# Reading a nanobody's interface with ribosomal protein uL30

The starting design is a 126-residue nanobody that finds no settled position on its target, the bacterial large ribosomal subunit protein uL30. Every structure and binding outcome here is computed, not measured.

Target sequence: MWYLTDKKAKAMGKIRITQIRSQINRPKNQKLTLEALGLKKNQQSVEHEETPQIKGMVNKVKHLVKVENV

Starting nanobody: EVQLLESGGGEVQPGGSLRLSCAASGFTGSFPMMSWYRQAPGKQREWVSTILRGGEPYYAESVKGRFTISRDNAKNTLYLQMSSLRAEDTAVYYCAAVNVPPGSPRSKVGLSVYYWGQGTLVTVKP

Backbone model:
Amino acid sequence: MWYLTDKKAKAMGKIRITQIRSQINRPKNQKLTLEALGLKKNQQSVEHEETPQIKGMVNKVKHLVKVENV
Amino acid sequence: EVQLLESGGGEVQPGGSLRLSCAASGFTGSFPMMSWYRQAPGKQREWVSTILRGGEPYYAESVKGRFTISRDNAKNTLYLQMSSLRAEDTAVYYCAAVNVPPGSPRSKVGLSVYYWGQGTLVTVKP
Repeated sequence: MWYLTDKKAKAMGKIRITQIRSQINRPKNQKLTLEALGLKKNQQSVEHEETPQIKGMVNKVKHLVKVENV
Repeated sequence: EVQLLESGGGEVQPGGSLRLSCAASGFTGSFPMMSWYRQAPGKQREWVSTILRGGEPYYAESVKGRFTISRDNAKNTLYLQMSSLRAEDTAVYYCAAVNVPPGSPRSKVGLSVYYWGQGTLVTVKP
């Protein structure tokens, strides 16, 4: 009961998100979304639980990031 | 140490309103994102709403148009204004906050840190 979903068979469900394109010259909402994910510079990576919330945020910036299952 | 404390839960009639609060302590600055989750008896915890540091809100479809999330970054406080409440909104509501420290020269991958409150009960009487 610590996470968004209580799915025992796949309790971790983590993804690694890497910024692969500059956020310079991008709309403010894309920059703020990257900041909320924890990304500021190209080649930085962060890990998050794969929740509907995180997937929606990644979708807004999918052209700027690479996503890997971990 | 970071602590999250929810308040504002209670009993309400259908169609009523409540305002939940979550006070965060032990964290310098503001969280990149803060969220509300809820868990009804016998059901899995579900995401309700998230608000980013810049104020951009996200809502689960089931609450869109009825709930409003907001935050006060200076007080590190998260709010949820609930209106048009229904019986299916009955649940324990949890506050969550996420911090993502930047990667260091030694570690290239930032790891998100999730903090959870103890929950506040909302009961919408039939």

Numbering runs sequentially along each chain, not by an antibody scheme. All swaps are in the nanobody, and each variant is built on the running best and compared with it.

## Leucine in place of Gly110, isoleucine in place of Leu111

Neither CDR3 residue has a reliable partner yet. How does predicted binding respond to these swaps?

It improves greatly, and this becomes the running best. Leu110 packs against target Gln44 and Val46 and makes backbone hydrogen bonds with Ser45 and Glu47, while Ile111 rests on target Glu47. CDR3 apparently pairs with a target strand, as in a beta sheet.

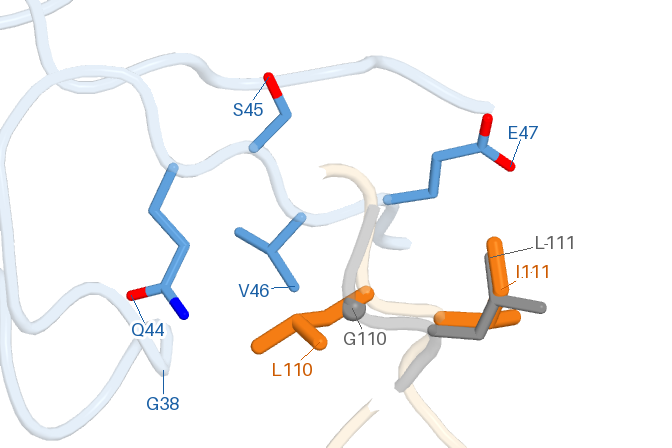
Leu110 and Ile111 beside target Gln44 to Glu47, with old side chains gray, new ones orange and target residues blue. In every panel, a dashed line is a polar contact in that particular model; the text goes by what most predictions agree on, which may be fewer bonds.

## Leucine in place of Val100, arginine in place of Ser112

In CDR3, Val100 touches target Gly38 and Val46, while Ser112 hydrogen-bonds to target Glu47 and touches His48. Are the replacements likely to hurt?

Yes, badly: the model can no longer place the nanobody reliably. Both are larger, so crowding is plausible, but either could be responsible.

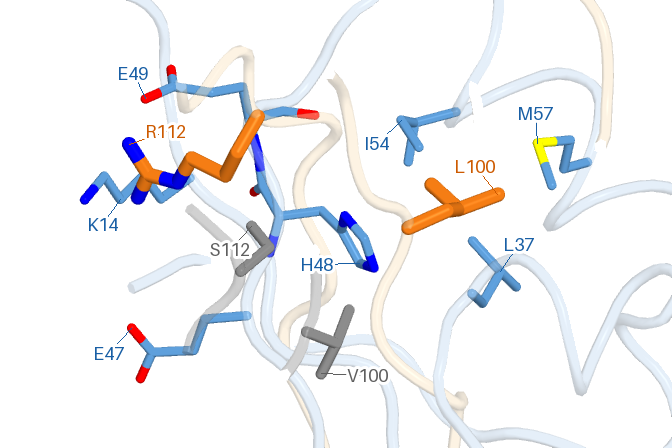
Leu100 and Arg112, overlaid on the earlier pose, with target Leu37, Glu47 and His48.

## Arginine in place of Tyr58

Tyr58 in CDR2 leans on target Lys60 and hydrogen-bonds to it. Does arginine raise predicted binding?

It doesn't; it lowers it sharply, leaving no dependable pose. Trading an aromatic ring for a positive charge beside a lysine probably costs packing and adds repulsion.

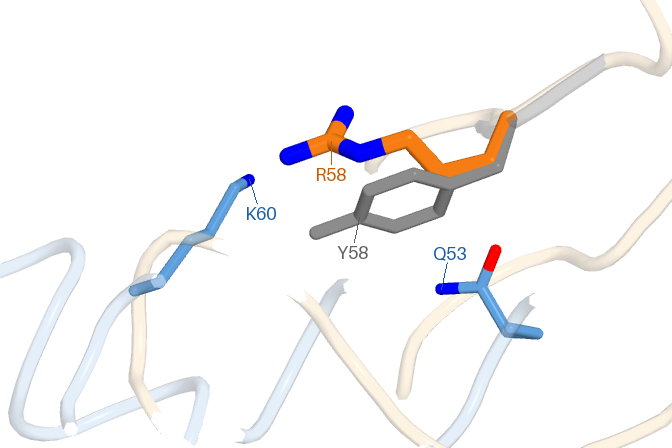
Arg58, overlaid on the earlier pose, with target Gln53 and Lys60.

## Alanine in place of Glu56, threonine in place of Lys108

Glu56 in CDR2 forms a salt bridge with target Lys60, and Lys108 in CDR3 pairs backbones with target Ser45. What is the predicted effect?

Negligible, so the running best stays. Ala56 has no lasting contact, Thr108 only grazes target Ser45, and nanobody Trp116 leaves target Trp2. The lost contacts seem dispensable.

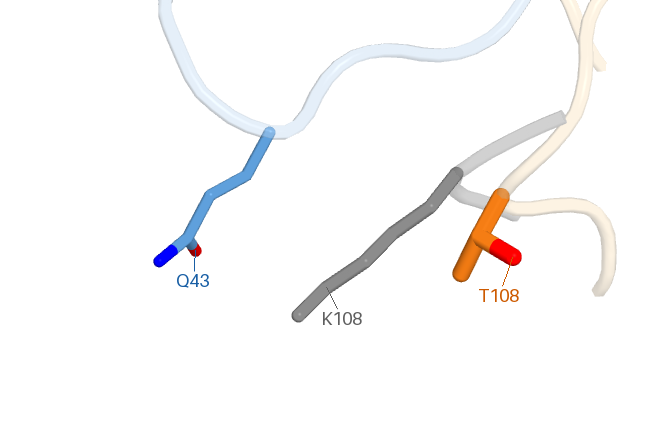
Thr108 with target Gln43.

## Aspartate in place of Tyr114

Tyr114 in CDR3 hydrogen-bonds to target His48 and lies against Glu49. What does aspartate do to modelled binding?

It impairs it severely, and no clear pose remains. Aspartate probably cannot match tyrosine's reach, and it brings negative charge toward a target glutamate.

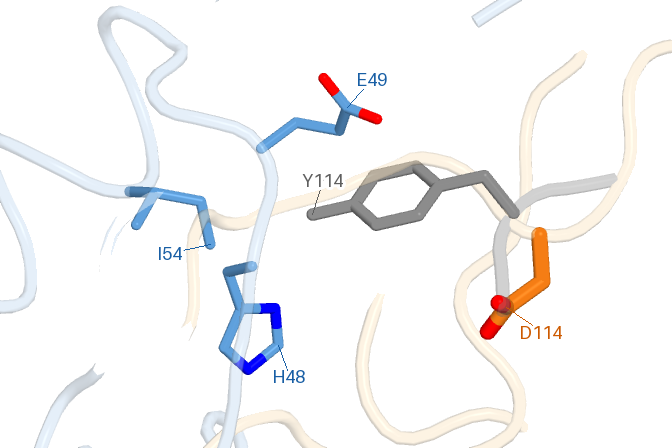
Asp114, overlaid on the earlier pose, with target His48 and Glu49.

## Tyrosine in place of Val98, phenylalanine in place of Val109

In CDR3, Val98 brushes target His48, and Val109 sits against target Arg16, Ser45 and Glu47. Should we expect two aromatic rings to hurt?

Yes, predicted binding falls steeply and the placement becomes uncertain. One or both rings may be too large for the space.

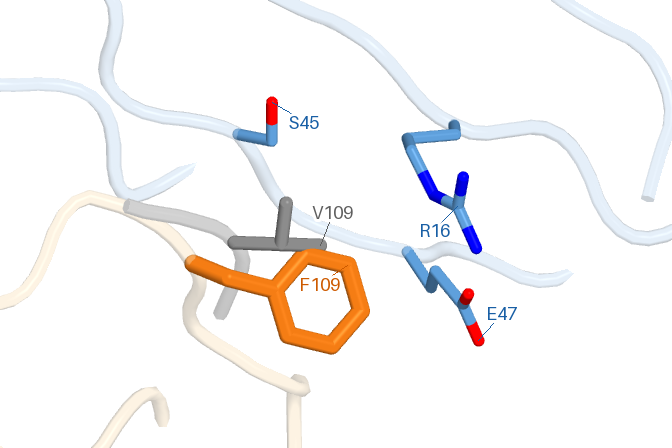
Phe109 with target Arg16, Ser45 and Glu47.

## Isoleucine in place of Leu52, phenylalanine in place of Tyr58

In CDR2, Leu52 touches target Ala36 and Met57, while Tyr58 hydrogen-bonds to target Lys60. Does this pair of swaps raise predicted binding?

It does, and both are carried forward. Ile52 adds target Leu32 to its contacts, and Phe58 settles on target Met57. Salt bridges from nanobody Arg53 and Glu56 to target Glu35 and Lys60 disappear. Nonpolar packing on the helices seems to outweigh them, though neither swap can claim the gain alone.

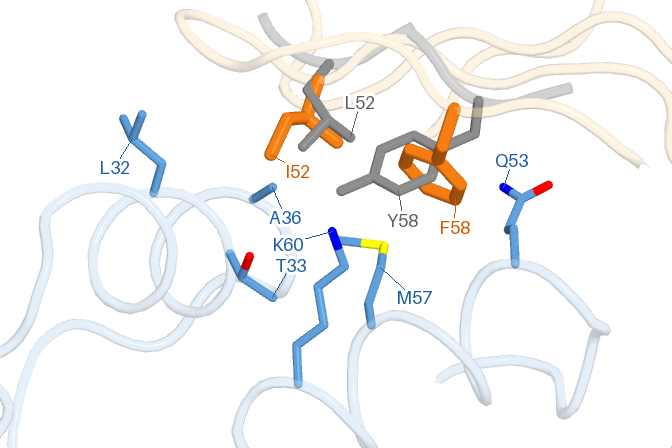
Ile52 and Phe58 with target Leu32, Ala36, Met57 and Lys60.

## Leucine in place of Lys108

Lys108 meets target Ser45 through its backbone. Which word describes the predicted consequence of leucine?

Decline. The backbone bond survives, and nanobody Glu56 even regains its salt bridge to target Lys60, so the contacts do not explain the loss.

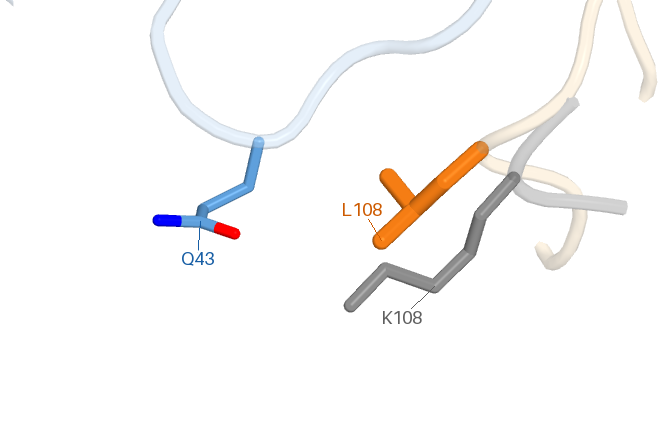
Leu108 with target Gln43.

## Glycine in place of Leu110

Leu110 covers target Gln44 and Val46 while pairing with the strand. How does modelled binding fare when glycine returns?

Far worse. The backbone bonds to target Ser45 and Glu47 persist, but the packing is gone. This single swap shows that the side chain matters, probably by burying target Val46 and perhaps by making the loop less flexible.

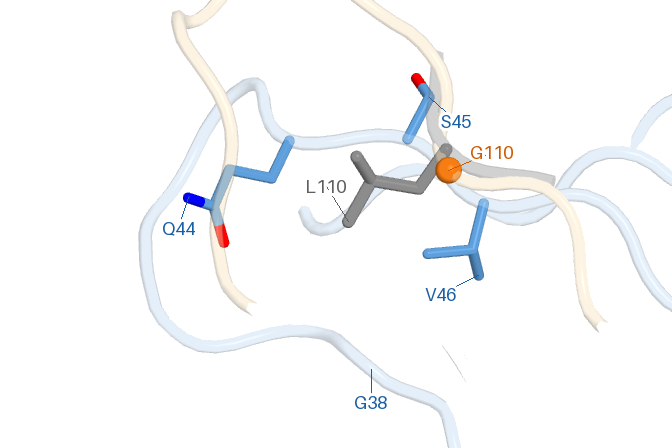
Gly110 with target Gln44, Ser45 and Val46.

## Threonine in place of Ile52, arginine in place of Ser112

Ile52 contacts target Leu32, Ala36 and Met57, and Ser112 hydrogen-bonds to target Glu47 and His48. Is the interaction likely to suffer?

Yes, heavily, with no credible pose predicted. Both variants carrying Arg112 lose their pose, which casts suspicion on it, but a polar threonine on a greasy patch could also do harm.

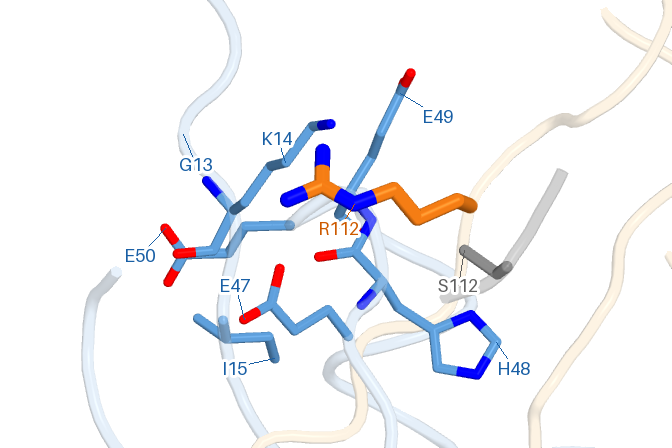
Arg112, overlaid on the earlier pose, with target Lys14, Glu47 and His48.

## Isoleucine in place of Val109

Val109 lies across target Arg16, Ser45 and Glu47. Does one extra carbon raise computed binding?

It doesn't; binding is about level, and valine stays. Isoleucine touches the same residues, suggesting that the addition fits but finds nothing useful to bury.

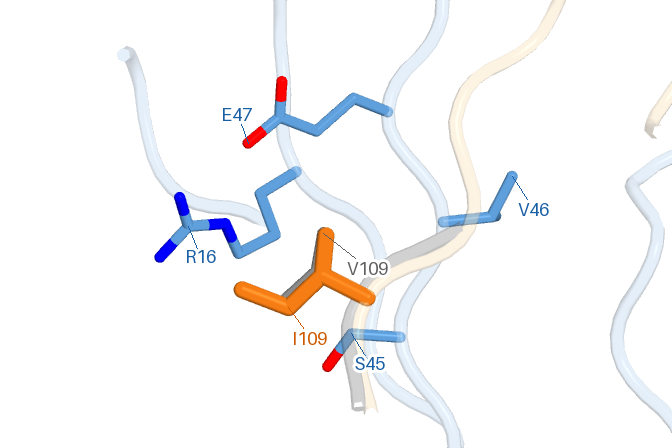
Ile109 with target Arg16, Ser45 and Glu47.

## Serine in place of Pro32, isoleucine in place of Val98

Pro32 in CDR1 rests on target Ala36, while Val98 skims target His48 and Gln53. What is the prediction?

Weaker. Yet Ser32 adds a hydrogen bond to the backbone of target Ala36, Ile98 keeps its light contacts, and nanobody Trp47 and Glu56 gain polar links to target Gln53 and Lys60. The contacts leave the drop unexplained, though proline's rigidity may matter.

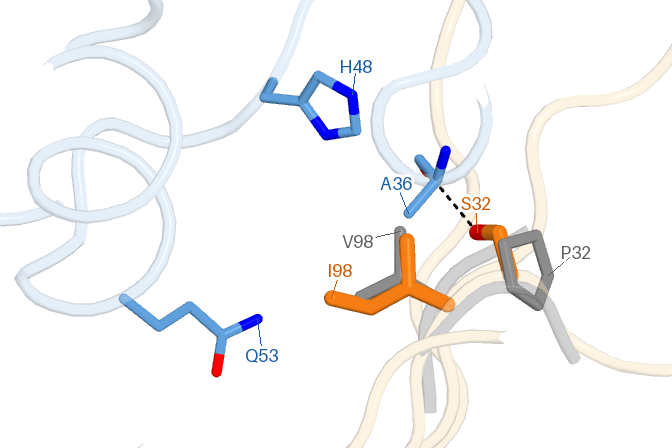
Ser32 and Ile98 with target Ala36, His48 and Gln53.

## Alanine in place of Gly54, threonine in place of Leu110

Gly54 in CDR2 just reaches target Leu32, and Leu110 covers target Gln44 and Val46. What becomes of predicted binding?

It is greatly impaired. Ala54 now presses on target Leu32, but Thr110 keeps only its backbone bonds. The resemblance to the glycine variant points to lost packing at position 110.

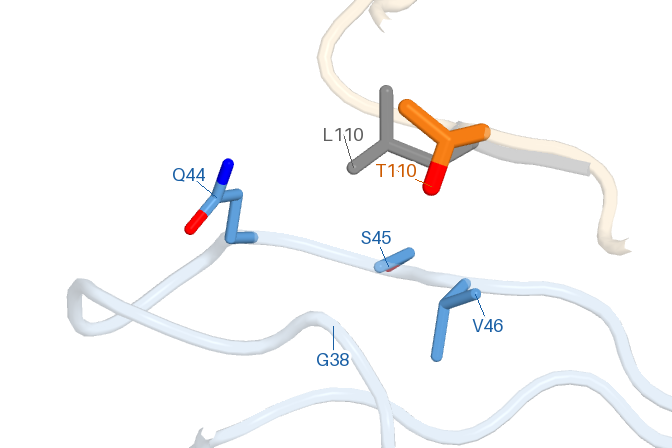
Thr110 with target Gln44, Ser45 and Val46.

## Isoleucine in place of Val100, proline in place of Lys108

Val100 fits against target Gly38 and Val46, and Lys108 bonds to the backbone of target Ser45. Are these swaps likely to do harm?

Yes, predicted binding weakens. Ile100 trades target Val46 for Leu37 and His48, while Pro108 loses the backbone bond. Either the altered packing or proline's constraint on the loop could be the cause.

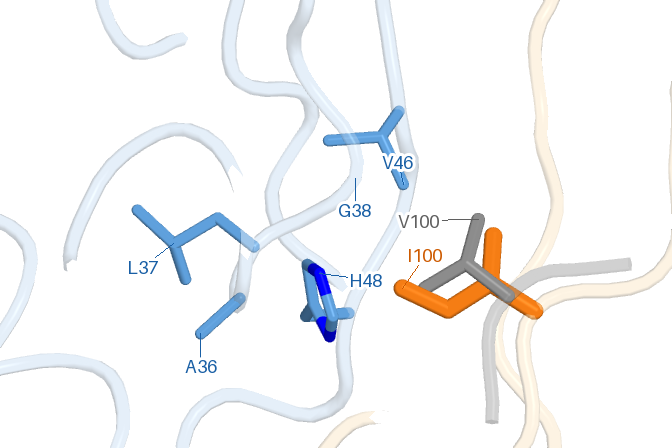
Ile100 with target Leu37, Gly38, Val46 and His48.

## Threonine in place of both Leu110 and Tyr114

Leu110 holds target Gln44 to Glu47, and Tyr114 continues along target His48 and Glu49. Do two threonines raise modelled binding?

They don't; they lower it, and the nanobody shifts. Thr110 hydrogen-bonds to target Lys14 instead, Thr114 has no stable partner, and nanobody Met33, Ile52 and Val100 each lose a packing contact. New contacts from CDR2 to target Leu32, Thr33 and Glu35 may partly offset the weakened hold on the strand.

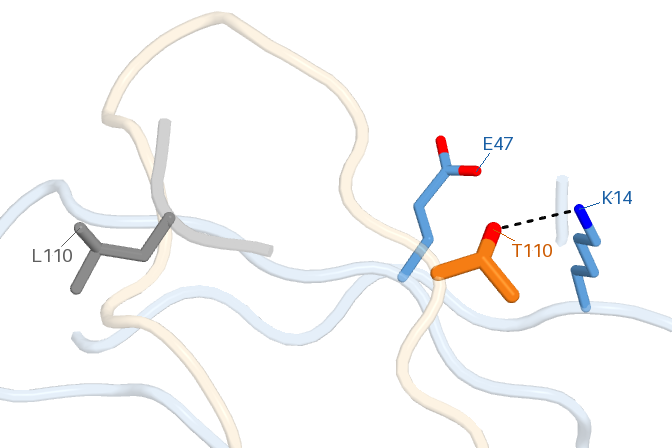
Thr110 with target Lys14 and Glu47, the earlier nanobody overlaid on the variant's pose.

## Aspartate in place of Ser35, glutamine in place of Gly55

Ser35 in CDR1 hydrogen-bonds to target Gln53, and Gly55 in CDR2 grazes target Leu32. Which verdict fits the predicted result?

Decline. Asp35 keeps the bond, and Gln55 bonds to target Asn29 and Thr33 while touching Leu32. However, nanobody Pro32 and Ile52 both leave target Ala36, and Ile52 also leaves target Leu32. The new hydrogen bonds seem a poor trade for that packing.

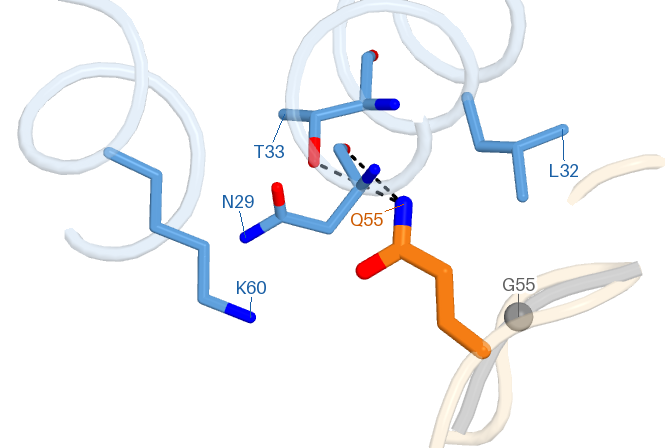
Gln55 with target Asn29, Leu32 and Thr33.

## Tryptophan in place of Pro32, glutamine in place of Tyr114

Pro32 touches target Ala36, and Tyr114 engages target His48 and Glu49. How does computed binding change?

It drops greatly, and the nanobody adopts a different pose. Trp32 lies on target Leu32 and Glu35, while Gln114 holds nothing consistently. Added bulk in CDR1, the missing tyrosine or both may drive the move.

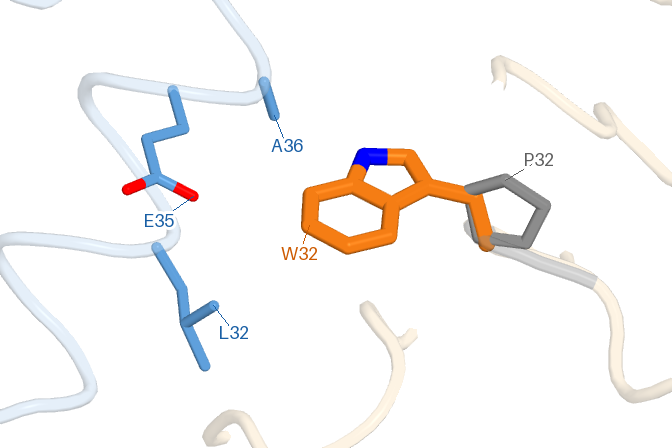
Trp32 with target Leu32, Glu35 and Ala36, the earlier nanobody overlaid on the variant's pose.

## Alanine in place of Val100, isoleucine in place of Leu110

Val100 and Leu110 both press on target Val46. Would these nonpolar replacements be expected to hurt?

Yes, predicted binding is far weaker, with no trustworthy placement. Alanine may leave a gap, and isoleucine, which branches nearer the backbone, may not fit where leucine does. Their effects cannot be separated here.

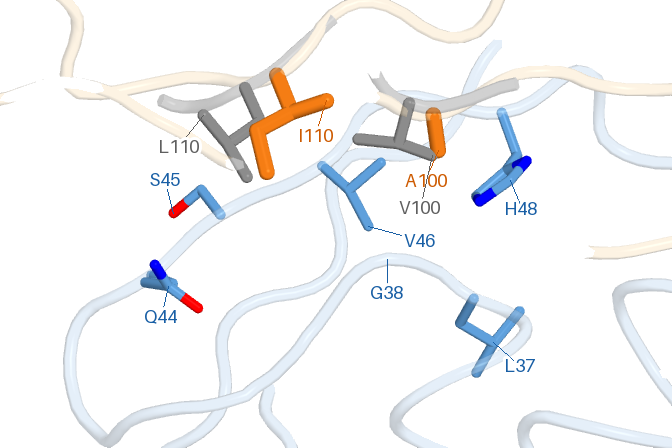
Ala100 and Ile110 with target Gly38, Gln44 and Val46.

## Isoleucine in place of Met33

Met33 in CDR1 lies against target Ile54 and Met57. Does isoleucine raise predicted binding?

It does, and the swap is kept. Ile33 retains target Met57 and exchanges Ile54 for Ala36, while nanobody Tyr114 gains a hydrogen bond to the backbone of target Glu49. The shorter, stiffer side chain probably seats more snugly between the helices.

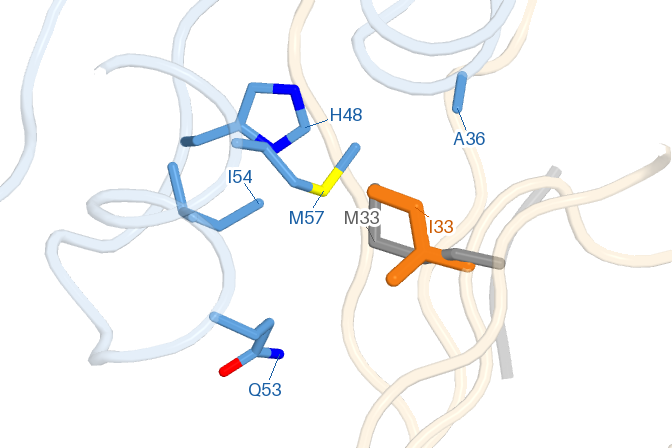
Ile33 with target Ala36, Ile54 and Met57.

## What this target wants from a binder

The best design overall carries Ile33, Ile52, Phe58, Leu110 and Ile111. It has a confidently modelled interface and is predicted to bind far better than the start.

Final nanobody: EVQLLESGGGEVQPGGSLRLSCAASGFTGSFPIMSWYRQAPGKQREWVSTIIRGGEPFYAESVKGRFTISRDNAKNTLYLQMSSLRAEDTAVYYCAAVNVPPGSPRSKVLISVYYWGQGTLVTVKP

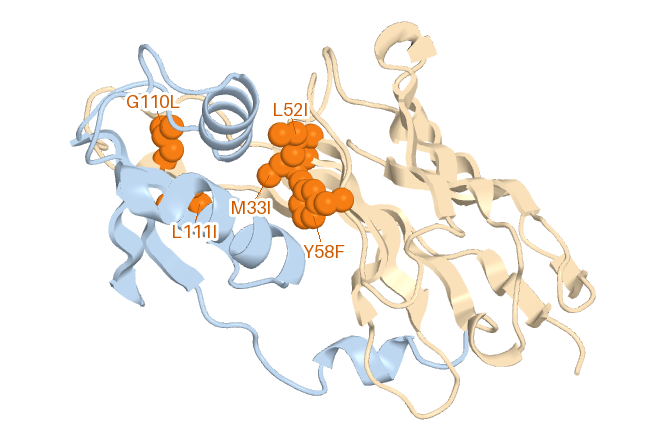
The final complex, with the target pale blue, the nanobody pale orange and side chains that differ from the start as orange spheres.

The predictions favor a grip on two surfaces. The first is the target strand from Gln44 to Glu49, which CDR3 pairs with through the backbones of Leu110 and Ser112. Pairing alone appears insufficient: the favored nanobody covers target Val46 with Leu110 and Val100, and reaches target His48 and Glu49 with Tyr114. It keeps a small hydrogen-bonding serine at 112, isoleucine at 111, and valine or isoleucine at 109.

The second is the helical patch of target Leu32, Ala36 and Met57. Here the predictions favor nonpolar side chains, namely the nanobody's Pro32, Ile33, Ile52 and Phe58, while its Tyr37, Trp47 and Thr50 surround target Gln53.

They disfavor arginine at nanobody position 58, aspartate at 114, leucine at 108 and glycine at 110. Paired swaps also warn, less decisively, against arginine at 112, threonine at 110, resizing Val100, and large rings at 32, 98 or 109. Extra hydrogen bonds and the salt bridge to target Lys60 bring no dependable predicted gain, and the models favor keeping close nonpolar packing over adding them.